A binder to this site on the actinomycete polyketide cyclase/dehydrase/lipid transport protein faces two kinds of chemistry. Largely apolar loops lie beside a helical surface where acidic and basic side chains sit close together, so a charge that complements one residue may repel its neighbour. The binder considered here is an antibody Fv.

Target sequence: MPRPYASGVIAAPADTVWAQLRAFNDLPSWHPALSHSELVEGVDGQVGAVRRLTMASGGDPFDEKLITLDDTVRTFTYTFTGANPFGVRRYLSTVRVSPITDTGETFVEWWAEYDADASQEEELNTTFADGVFGTGIKELREKLA

Starting design: VH: QVQLQESGPGLVKPSETLSLTCTVSGFSLFYLFFHWVRQAPGKGLEWLGVILINGSTYYNTPFTSRLTISVDTSKNQFSLKLSSVTAADTAVYYCARGPDIGMEHWGQGTLVTVSS VL: EIVLTQSPDFQSVTPKEKVTITCRASQSVRSDLHWYQQKPDQSPKLLIKHASTLQSGIPSRFSGSGSGTDFTLTINSLEAEDAATYYCQQDYKRRETFGQGTKLEIK

Backbone model:
């Protein structure tokens, strides 16, 4: 089962980083792959919230649902609730934010589990790890540093 | 397969504007960072700047007053304009593309000579 | 500005030798250091990203290591086709930079 993963360090306090990430509907303000997000169900930052995303590259909107959010360990998970631009099944993604007590910086981790045809897994893993998670973490670092 | 092709005039006069276009074939959902890199004859690679698909740009510091990079998503093109050129701007110009981590795909490069 | 200094500038090498190229950054770039190969009259080609991740289709004789300021590209058993100029590049900060290059020639 594929597990694309990225991590990085952000020169900002963990609560600052977490505040940006837990603003579920605010993804386009920092992730360059998205041009628009609209909350179509629930309350932002609460489990059950559904964001409808539009890719900056175009294409049909797609929906993501917040499945878990835990402010005490600064972790949330989300999934797709319909068709998605990657064509993956059983997608569960996790974002985790941890303070680095030695430096006052923040460690961010972003990964997913999904199901897809084996022939697509190498490209999908690179797309998620580099294009979604790594890019997101790097651009978040640029924004909050 | 993603392919990139630079196009534009190979000769530009001093003080004029160098203008290049990169045409991208093959579309990727997350390869949204489009770079320009140049290489003067016999020299190393020099990063000029990057444009994101959303139009955001970052330029190498020496070029911020002279360089404009733009993107036209309807034509799958991004372009470079470098104003007030001198002989020091003679180089092979490459366009390159990737996620925000490395430049995975490169054009073949185009030589631009600045000469009167 | 983050300056990347490669060593050596030039090396004449024999096939089957182990070749080591270093890249030193003027400040930490963590693991945001990538390696490119450029053969004569060709475009650069990404070999390794994130210090140590080998790109698809690149021979396993290539490897990368390091983090922070000191990085190494290794070719464990040089092939004649590996004669090229090698560049390191950082994108830790948006003013991205390349090293000056290391040229490998076959004896």
């Amino acid at each position: 089962m594929p597990r694309p993963y990225a991590s990085g360090v952000i020169a900002a306090p963990a609560d600052t980083v977490w505040a940006q990430l837990r603003a579920f509907n605010d993804l386009p303000s920092w992730h360059p792959a998205l041009s628009h997000s609209e909350l179509v169900e629930g309350v932002d930052g609460q489990v059950g919230a559904v964001r409808r995303l539009t890719m900056a590259s175009g294409g049909d909107p797609f929906d993501e649902k917040l499945i878990t959010l835990d402010d005490t360990v600064r972790t949330f998970t989300y999934t797709f609730t319909g068709a998605n631009p990657f064509g993956v099944r059983r997608y569960l993604s996790t974002v985790r934010v941890s303070p680095i007590t030695d430096t006052g910086e923040t460690f961010v981790e972003w990964w997913a589990e999904y199901d897809a045809d084996a022939s697509q897994e190498e490209e999908l893993n690179t797309t998620f790890a580099d294009g979604v998670f790594g890019t997101g973490i790097k651009e978040l670092r640029e924004k909050l540093a | 397969q993603v392919q990139l092709q630079e196009s534009g005039p190979g000769l530009v006069k001093p003080s004029e504007t160098l203008s290049l276009t990169c045409t991208v074939s093959g579309f990727s959902l997350f390869y949204l960072f489009f770079h320009w890199v140049r290489q003067a004859p016999g020299k190393g690679l020099e990063w000029l700047g990057v444009i994101l698909i959303n139009g955001s740009t970052y330029y190498n510091t020496p070029f911020t007053s002279r360089l404009t990079i733009s993107v036209d998503t309807s034509k799958n093109q991004f372009s470079l304009k470098l104003s007030s050129v001198t002989a020091a701007d003679t180089a092979v110009y490459y366009c390159a593309r990737g996620p925000d981590i490395g430049m995975e795909h490169w054009g073949q490069g185009t030589l631009v000579t600045v000469s009167s | 500005e983050i300056v990347l200094t490669q060593s050596p500038d030039f090396q004449s090498v024999t096939p089957k030798e182990k070749v080591t190229i270093t890249c030193r950054a003027s400040q930490s770039v963590r693991s945001d250091l990538h390696w490119y190969q450029q053969k004569p009259d060709q475009s650069p080609k990404l070999l390794i990203k994130h210090a140590s991740t080998l790109q698809s289709g690149i021979p396993s004789r290539f490897s990368g290591s390091g983090s922070g300021t000191d990085f190494t590209l290794t070719i464990n058993s040089l092939e004649a086709e590996d004669a090229a100029t090698y560049y390191c590049q950082q994108d830790y900060k948006r003013r991205e930079t390349f090293g000056q290059g290391t040229k490998l020639e076959i004896k």

All structures and outcomes reflect a computational view of the interface; none is measured in the laboratory. Binder residues carry H: or L: for the heavy or light chain, target residues have no prefix, and numbering is sequential along each chain. Each step modifies the reference, the best design so far, and is compared with it.

## Step 1: H:D100→A

With H:D100→A, predicted affinity for the target improves. The CDR-H3 aspartate forms a salt bridge with K138 but lies close to the like charge of E139. Alanine gives up the bridge and a backbone hydrogen bond while still resting against T135 and K138, and H:I101 now reaches K138. Relief of repulsion plausibly outweighs the lost bonds. This variant becomes the reference.

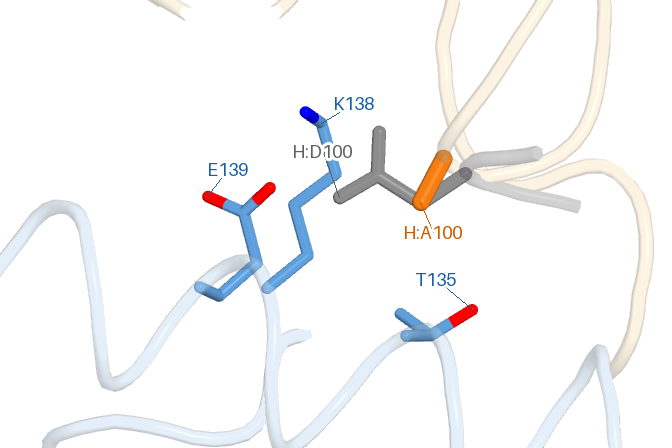
H:D100→A beside T135, K138 and E139, with the old side chain gray, the new one orange and target residues blue. These views use one predicted model apiece and draw its polar contacts as dashes; the text counts only contacts that most of the models share.

## Step 2: L:Y92→K

If L:Y92→K is made, binding is predicted to be far poorer. The CDR-L3 tyrosine lies against R141, whereas the lysine cannot be placed reliably. Replacing an aromatic partner for arginine with another cation is a likely cause. Tyrosine stays.

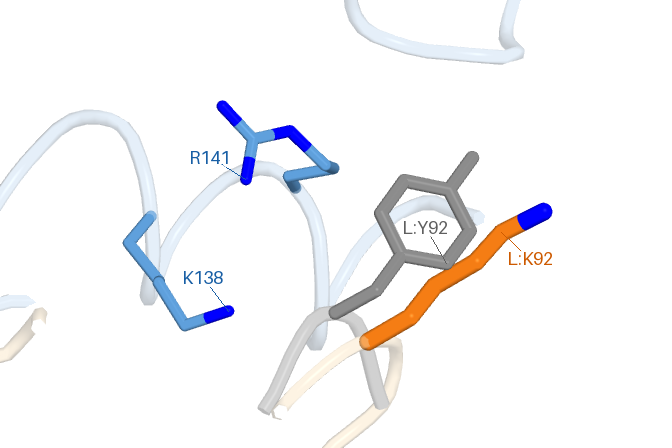
L:Y92→K near K138 and R141.

## Step 3: L:R94→Y

For L:R94→Y, binding is expected to hold. In CDR-L3, arginine pairs with E139 but sits near the positive K138. Tyrosine hydrogen-bonds to E139, meets K138 and preserves contact with E142. Attraction and repulsion seem to disappear together, and the reference keeps arginine.

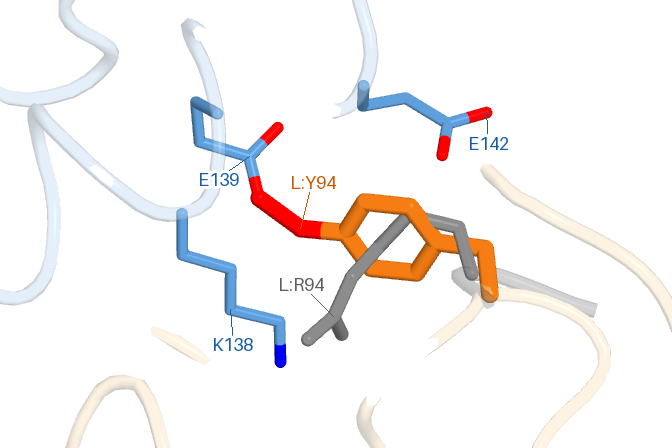
L:R94→Y with K138, E139 and E142.

## Step 4: H:N54→A + L:Y92→T

The mutant H:N54→A + L:Y92→T is computed to be affinity-reducing. The CDR-H2 asparagine touches P32 and the tyrosine touches R141, but neither replacement engages the target consistently. L:R30 also loses V9 and E105. Either shorter side chain could be responsible, and neither is kept.

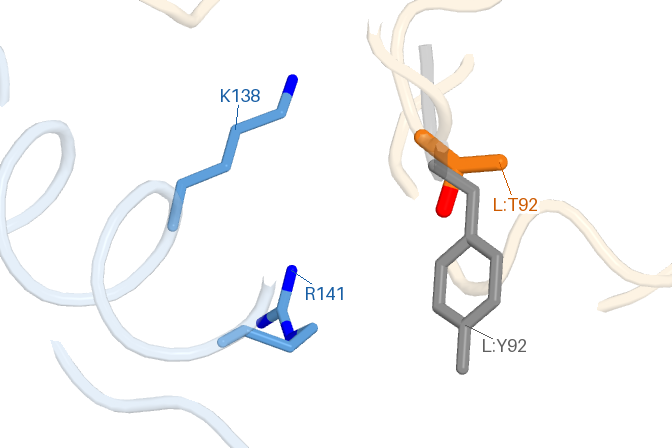
L:Y92→T near K138 and R141.

## Step 5: H:A100→S + L:R30→Y

In the modelled complex, H:A100→S + L:R30→Y binds about as favorably as the reference. Serine adds hydrogen bonds with the backbone of T135 and, through its own backbone, with K138. The CDR-L1 tyrosine forfeits arginine's contact with V9 and salt bridge to E105. Gain and loss may cancel, or both may be small. The reference is unchanged.

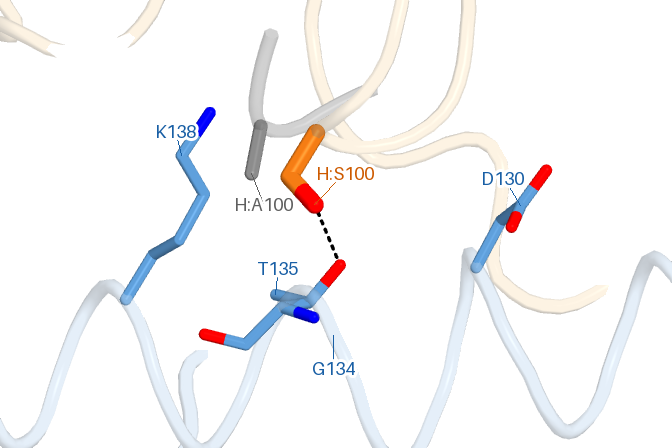
H:A100→S among D130, G134, T135 and K138.

## Step 6: H:L29→I + H:Y58→W

Compared with the reference, H:L29→I + H:Y58→W produces much looser predicted binding. In CDR-H1, isoleucine meets M55 and F86 as leucine does, while tryptophan only grazes E142, against which H:Y58 rests. These modest contact changes do not explain so large a decline. The pair is set aside.

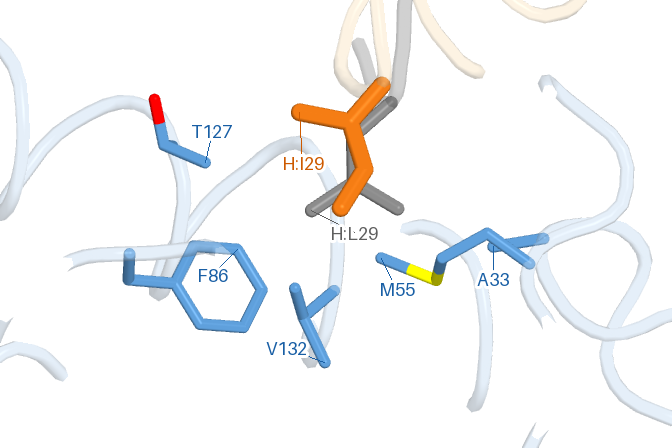
H:L29→I with A33, M55, F86, T127 and V132.

## Step 7: H:E104→P

With H:E104→P, computed affinity improves. Neither residue at this CDR-H3 position makes lasting contact with the target. Elsewhere, H:L29 gains P85, H:F30 gains A33 and H:P99 gains D130, while H:F33 loses E139, H:N54 loses P32 and H:I101 loses K138. The benefit appears indirect, perhaps from stiffening the loop or removing a negative charge. Proline joins H:A100 in the reference.

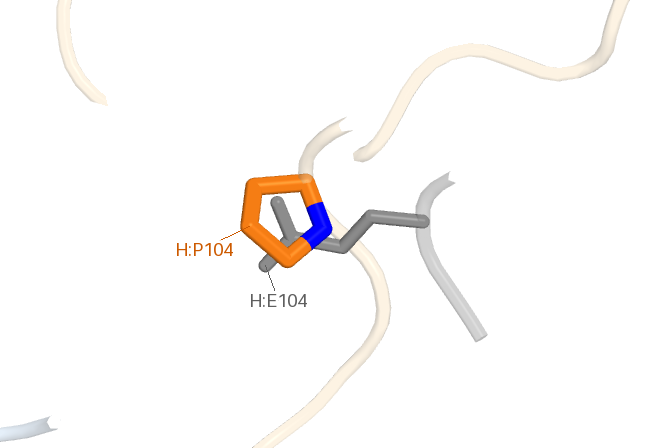
H:E104→P, with no target residue near enough to be drawn.

## Step 8: L:D91→M

If L:D91→M is introduced, binding is expected to be poorer. Methionine retains the backbone hydrogen bond from CDR-L3 to K138 but cannot reproduce the aspartate's salt bridge. L:D32 takes up a bridge to K138, apparently without compensating fully. Aspartate is retained.

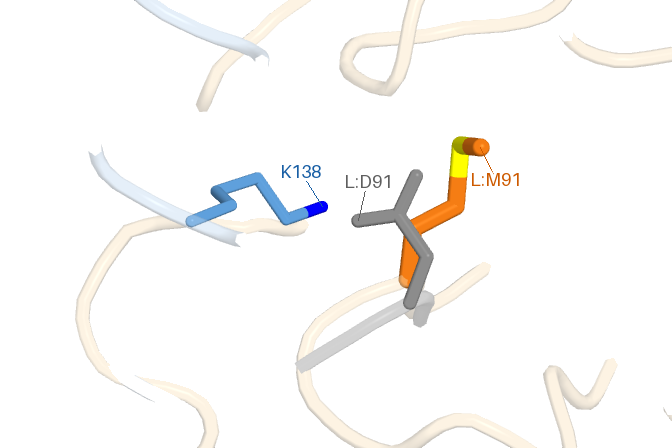
L:D91→M beside K138.

## Step 9: H:A100→K + L:D91→V

For H:A100→K + L:D91→V, binding is predicted to fall sharply. Lysine reaches beyond alanine to form salt bridges with E139 and E142, but valine loses both the salt bridge and the backbone hydrogen bond to K138. Step 8 casts suspicion on the loss of aspartate, although this pair alone cannot separate the effects. Neither substitution is kept.

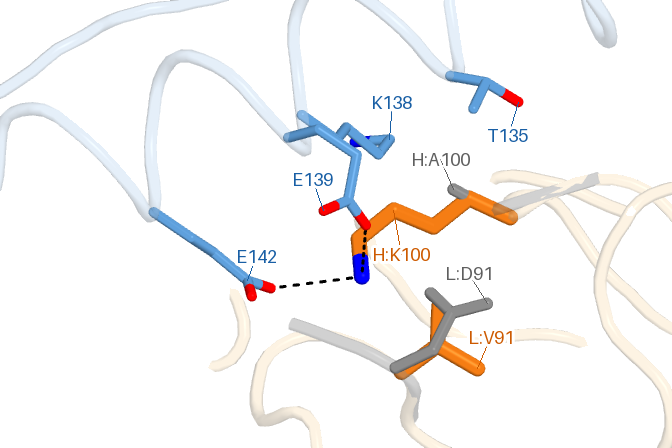
H:A100→K + L:D91→V with T135, K138, E139 and E142.

## Step 10: H:A100→K

The single mutant H:A100→K is predicted to be affinity-neutral. Lysine preserves alanine's contacts with T135 and K138 and adds a salt bridge to E139, perhaps offset by the cost of desolvating a charge near K138. The decline in step 9 therefore points to L:D91→V, alone or in combination with lysine. Alanine remains.

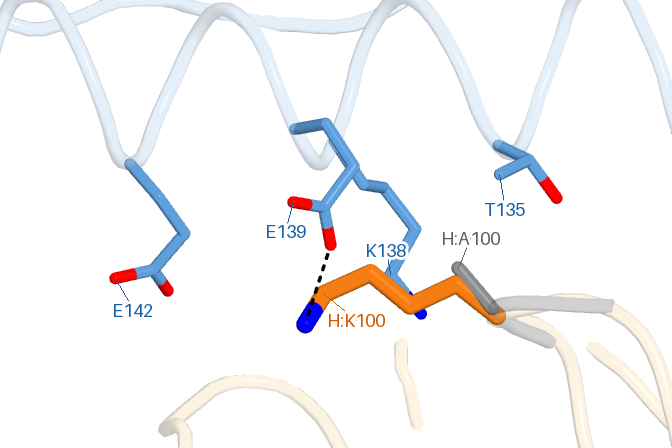
H:A100→K with T135, K138, E139 and E142.

## Step 11: H:F27→Y + H:F30→R

In the modelled complex, H:F27→Y + H:F30→R binds less favorably than the reference. Both positions lie in CDR-H1, where H:F27 merely brushes E123 and its replacement has no stable partner. H:F30 nestles among A33, M55, F86, T127, G131 and V132, whereas arginine lies along T126 and T127 and pairs with E123. Vacating the apolar patch probably costs more than the salt bridge returns. Both phenylalanines stay.

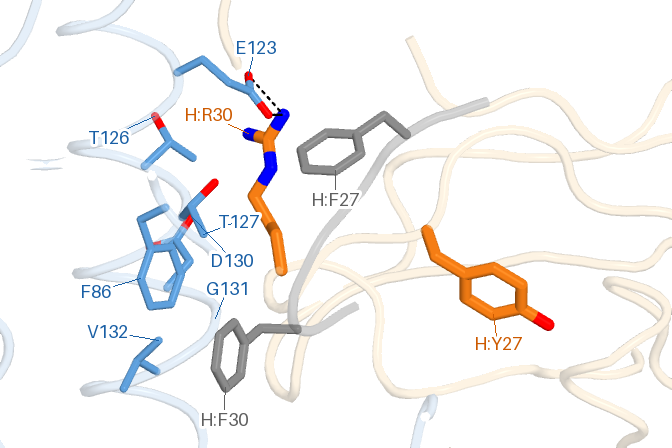
H:F27→Y + H:F30→R near F86, E123, T126, T127, G131 and V132.

## Step 12: H:A100→S + H:I101→S

Relative to the reference, H:A100→S + H:I101→S gives looser computed binding. H:S100 stays against T135 and K138 but lacks alanine's backbone hydrogen bond to T135. H:S101 exchanges isoleucine's packing against D130 and G134 for a hydrogen bond to K138. Since H:S100 appears tolerated in step 5, losing isoleucine is the likelier cause, though no variant isolates it. The reference stands.

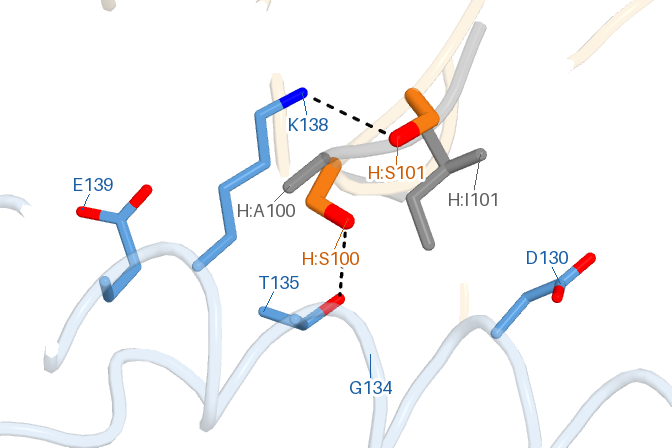
H:A100→S + H:I101→S with D130, G134, T135 and K138.

## Step 13: H:F30→L + L:R30→G

With H:F30→L + L:R30→G, predicted affinity worsens. Leucine covers most of the phenylalanine's patch but misses A33, glycine abandons V9 and E105, and H:I101 slips from D130. Because step 5 loses L:R30 without net harm, the smaller hydrophobe or glycine's flexibility may matter more than the salt bridge. The pair is not adopted.

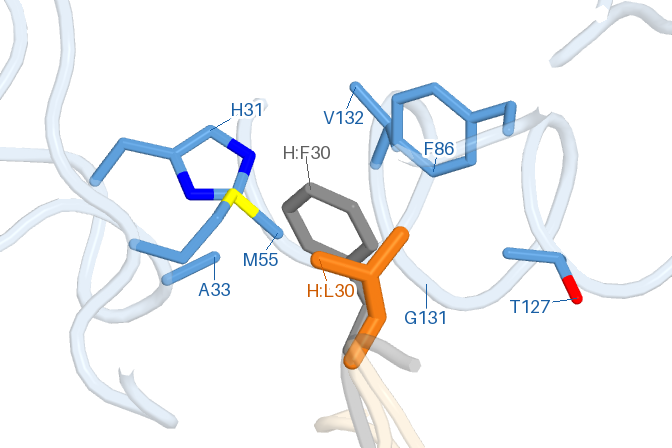
H:F30→L among H31, A33, M55, F86, T127, G131 and V132 of the target.

## Step 14: H:F33→Q

If H:F33→Q is made, poorer binding is expected. The CDR-H1 ring leans on T135, whereas glutamine loses that contact and only skims E139. A flexible amide seems an inadequate replacement for aromatic packing, and phenylalanine is kept.

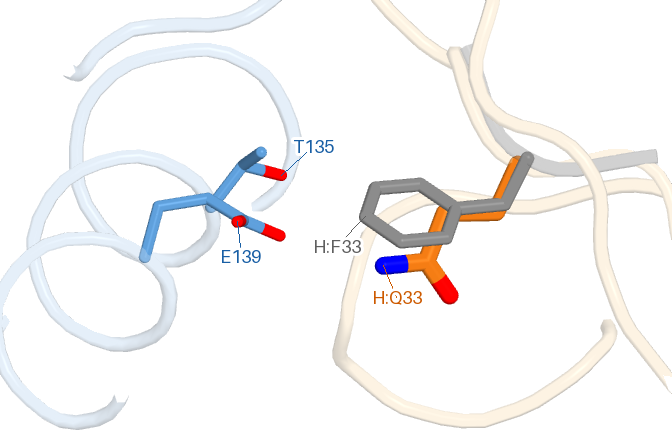
H:F33→Q beside T135 and E139.

## Step 15: H:I53→K

For H:I53→K, modelled binding falls. The CDR-H2 isoleucine sits against A56, while lysine shifts to S57 and finds no acidic partner. H:L32 loses P32, although H:F33 gains P32 and E139. This target loop appears to suit an apolar neighbour, and isoleucine stays.

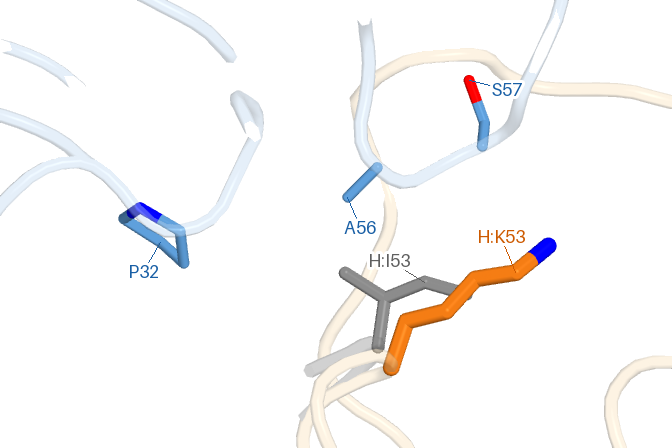
H:I53→K near P32, A56 and S57.

## Step 16: L:D32→Q

The mutant L:D32→Q is computed to be strongly affinity-reducing. The CDR-L1 aspartate forms a salt bridge with R141, which neutral glutamine scarcely reaches. L:E96 replaces L:D91 as the ionic partner of K138, and H:I101 leaves D130 and G134. The aspartate may thus position neighbouring loops as well as complement R141. It is retained.

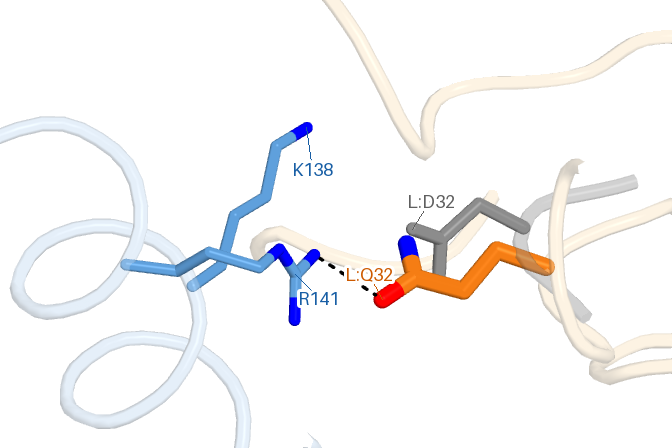
L:D32→Q with K138 and R141.

## Step 17: H:L32→V + H:F33→Y

In the modelled complex, H:L32→V + H:F33→Y binds far more favorably than the reference. Valine preserves leucine's contacts with P32 and A33, while tyrosine keeps a ring against T135 and adds a hydrogen bond to E139. Also in CDR-H1, H:L29 gains M55 and H:Y31 gains G131, although K138 loses its bond to the H:A100 backbone and its salt bridge with L:D91. The hydroxyl is an attractive explanation, but the smaller valine may help the loop settle, and their shares are unresolved. Both are carried forward.

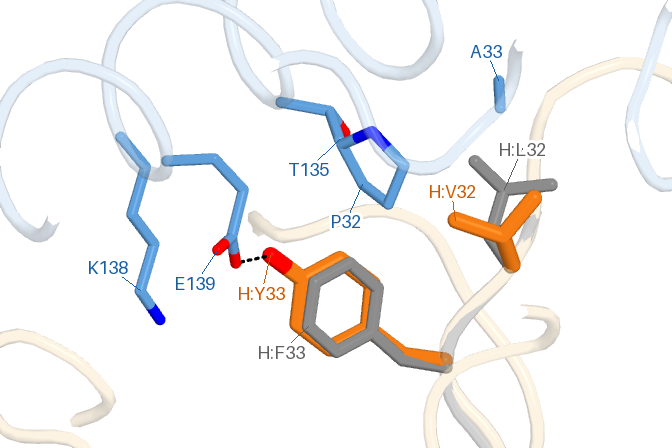
H:L32→V + H:F33→Y with P32, A33, T135, K138 and E139.

## The resulting interface

The best design overall carries H:L32→V + H:F33→Y + H:D100→A + H:E104→P. It is predicted to bind far better than the starting design, and its interface is modelled with confidence.

Final design: VH: QVQLQESGPGLVKPSETLSLTCTVSGFSLFYVYFHWVRQAPGKGLEWLGVILINGSTYYNTPFTSRLTISVDTSKNQFSLKLSSVTAADTAVYYCARGPAIGMPHWGQGTLVTVSS VL: EIVLTQSPDFQSVTPKEKVTITCRASQSVRSDLHWYQQKPDQSPKLLIKHASTLQSGIPSRFSGSGSGTDFTLTINSLEAEDAATYYCQQDYKRRETFGQGTKLEIK

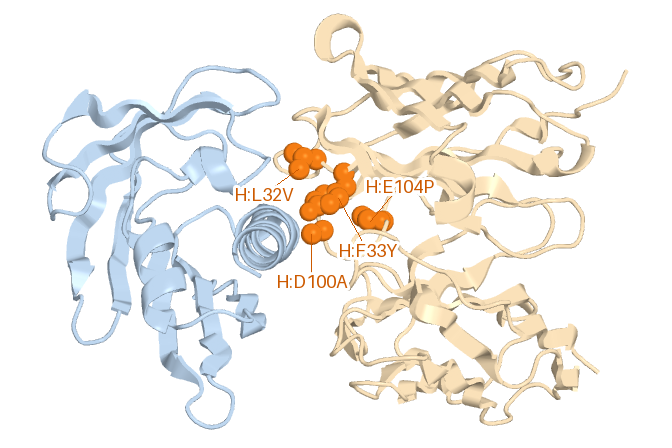
The whole final complex, with the target pale blue, the binder pale orange and side chains that differ from the start as orange spheres.

Against the target's loops, the predictions favor apolar side chains: leucine at H:29 over M55, P85 and F86, phenylalanine at H:30 between the loops and the helix, and isoleucine at H:53 by A56. Along the helix, they favor tyrosine at H:33 for T135 and E139, together with valine at H:32, and probably a hydrophobe at H:101. Alanine suffices at H:100, where lysine is tolerated and aspartate is disfavored, and proline at H:104 helps without steady contact of its own.

On the light chain, the predictions favor aspartates at L:32 and L:91, facing R141 and K138 respectively, and tyrosine at L:92 against R141. L:94 accepts arginine or tyrosine. They argue against neutralizing those aspartates, replacing the ring at L:92 or H:33 with a flexible polar chain, placing cations against the apolar loops, and combining H:L29→I with H:Y58→W. An added salt bridge alone does not ensure better predicted binding; the favored designs preserve their packing and match each polar group to all of its neighbours.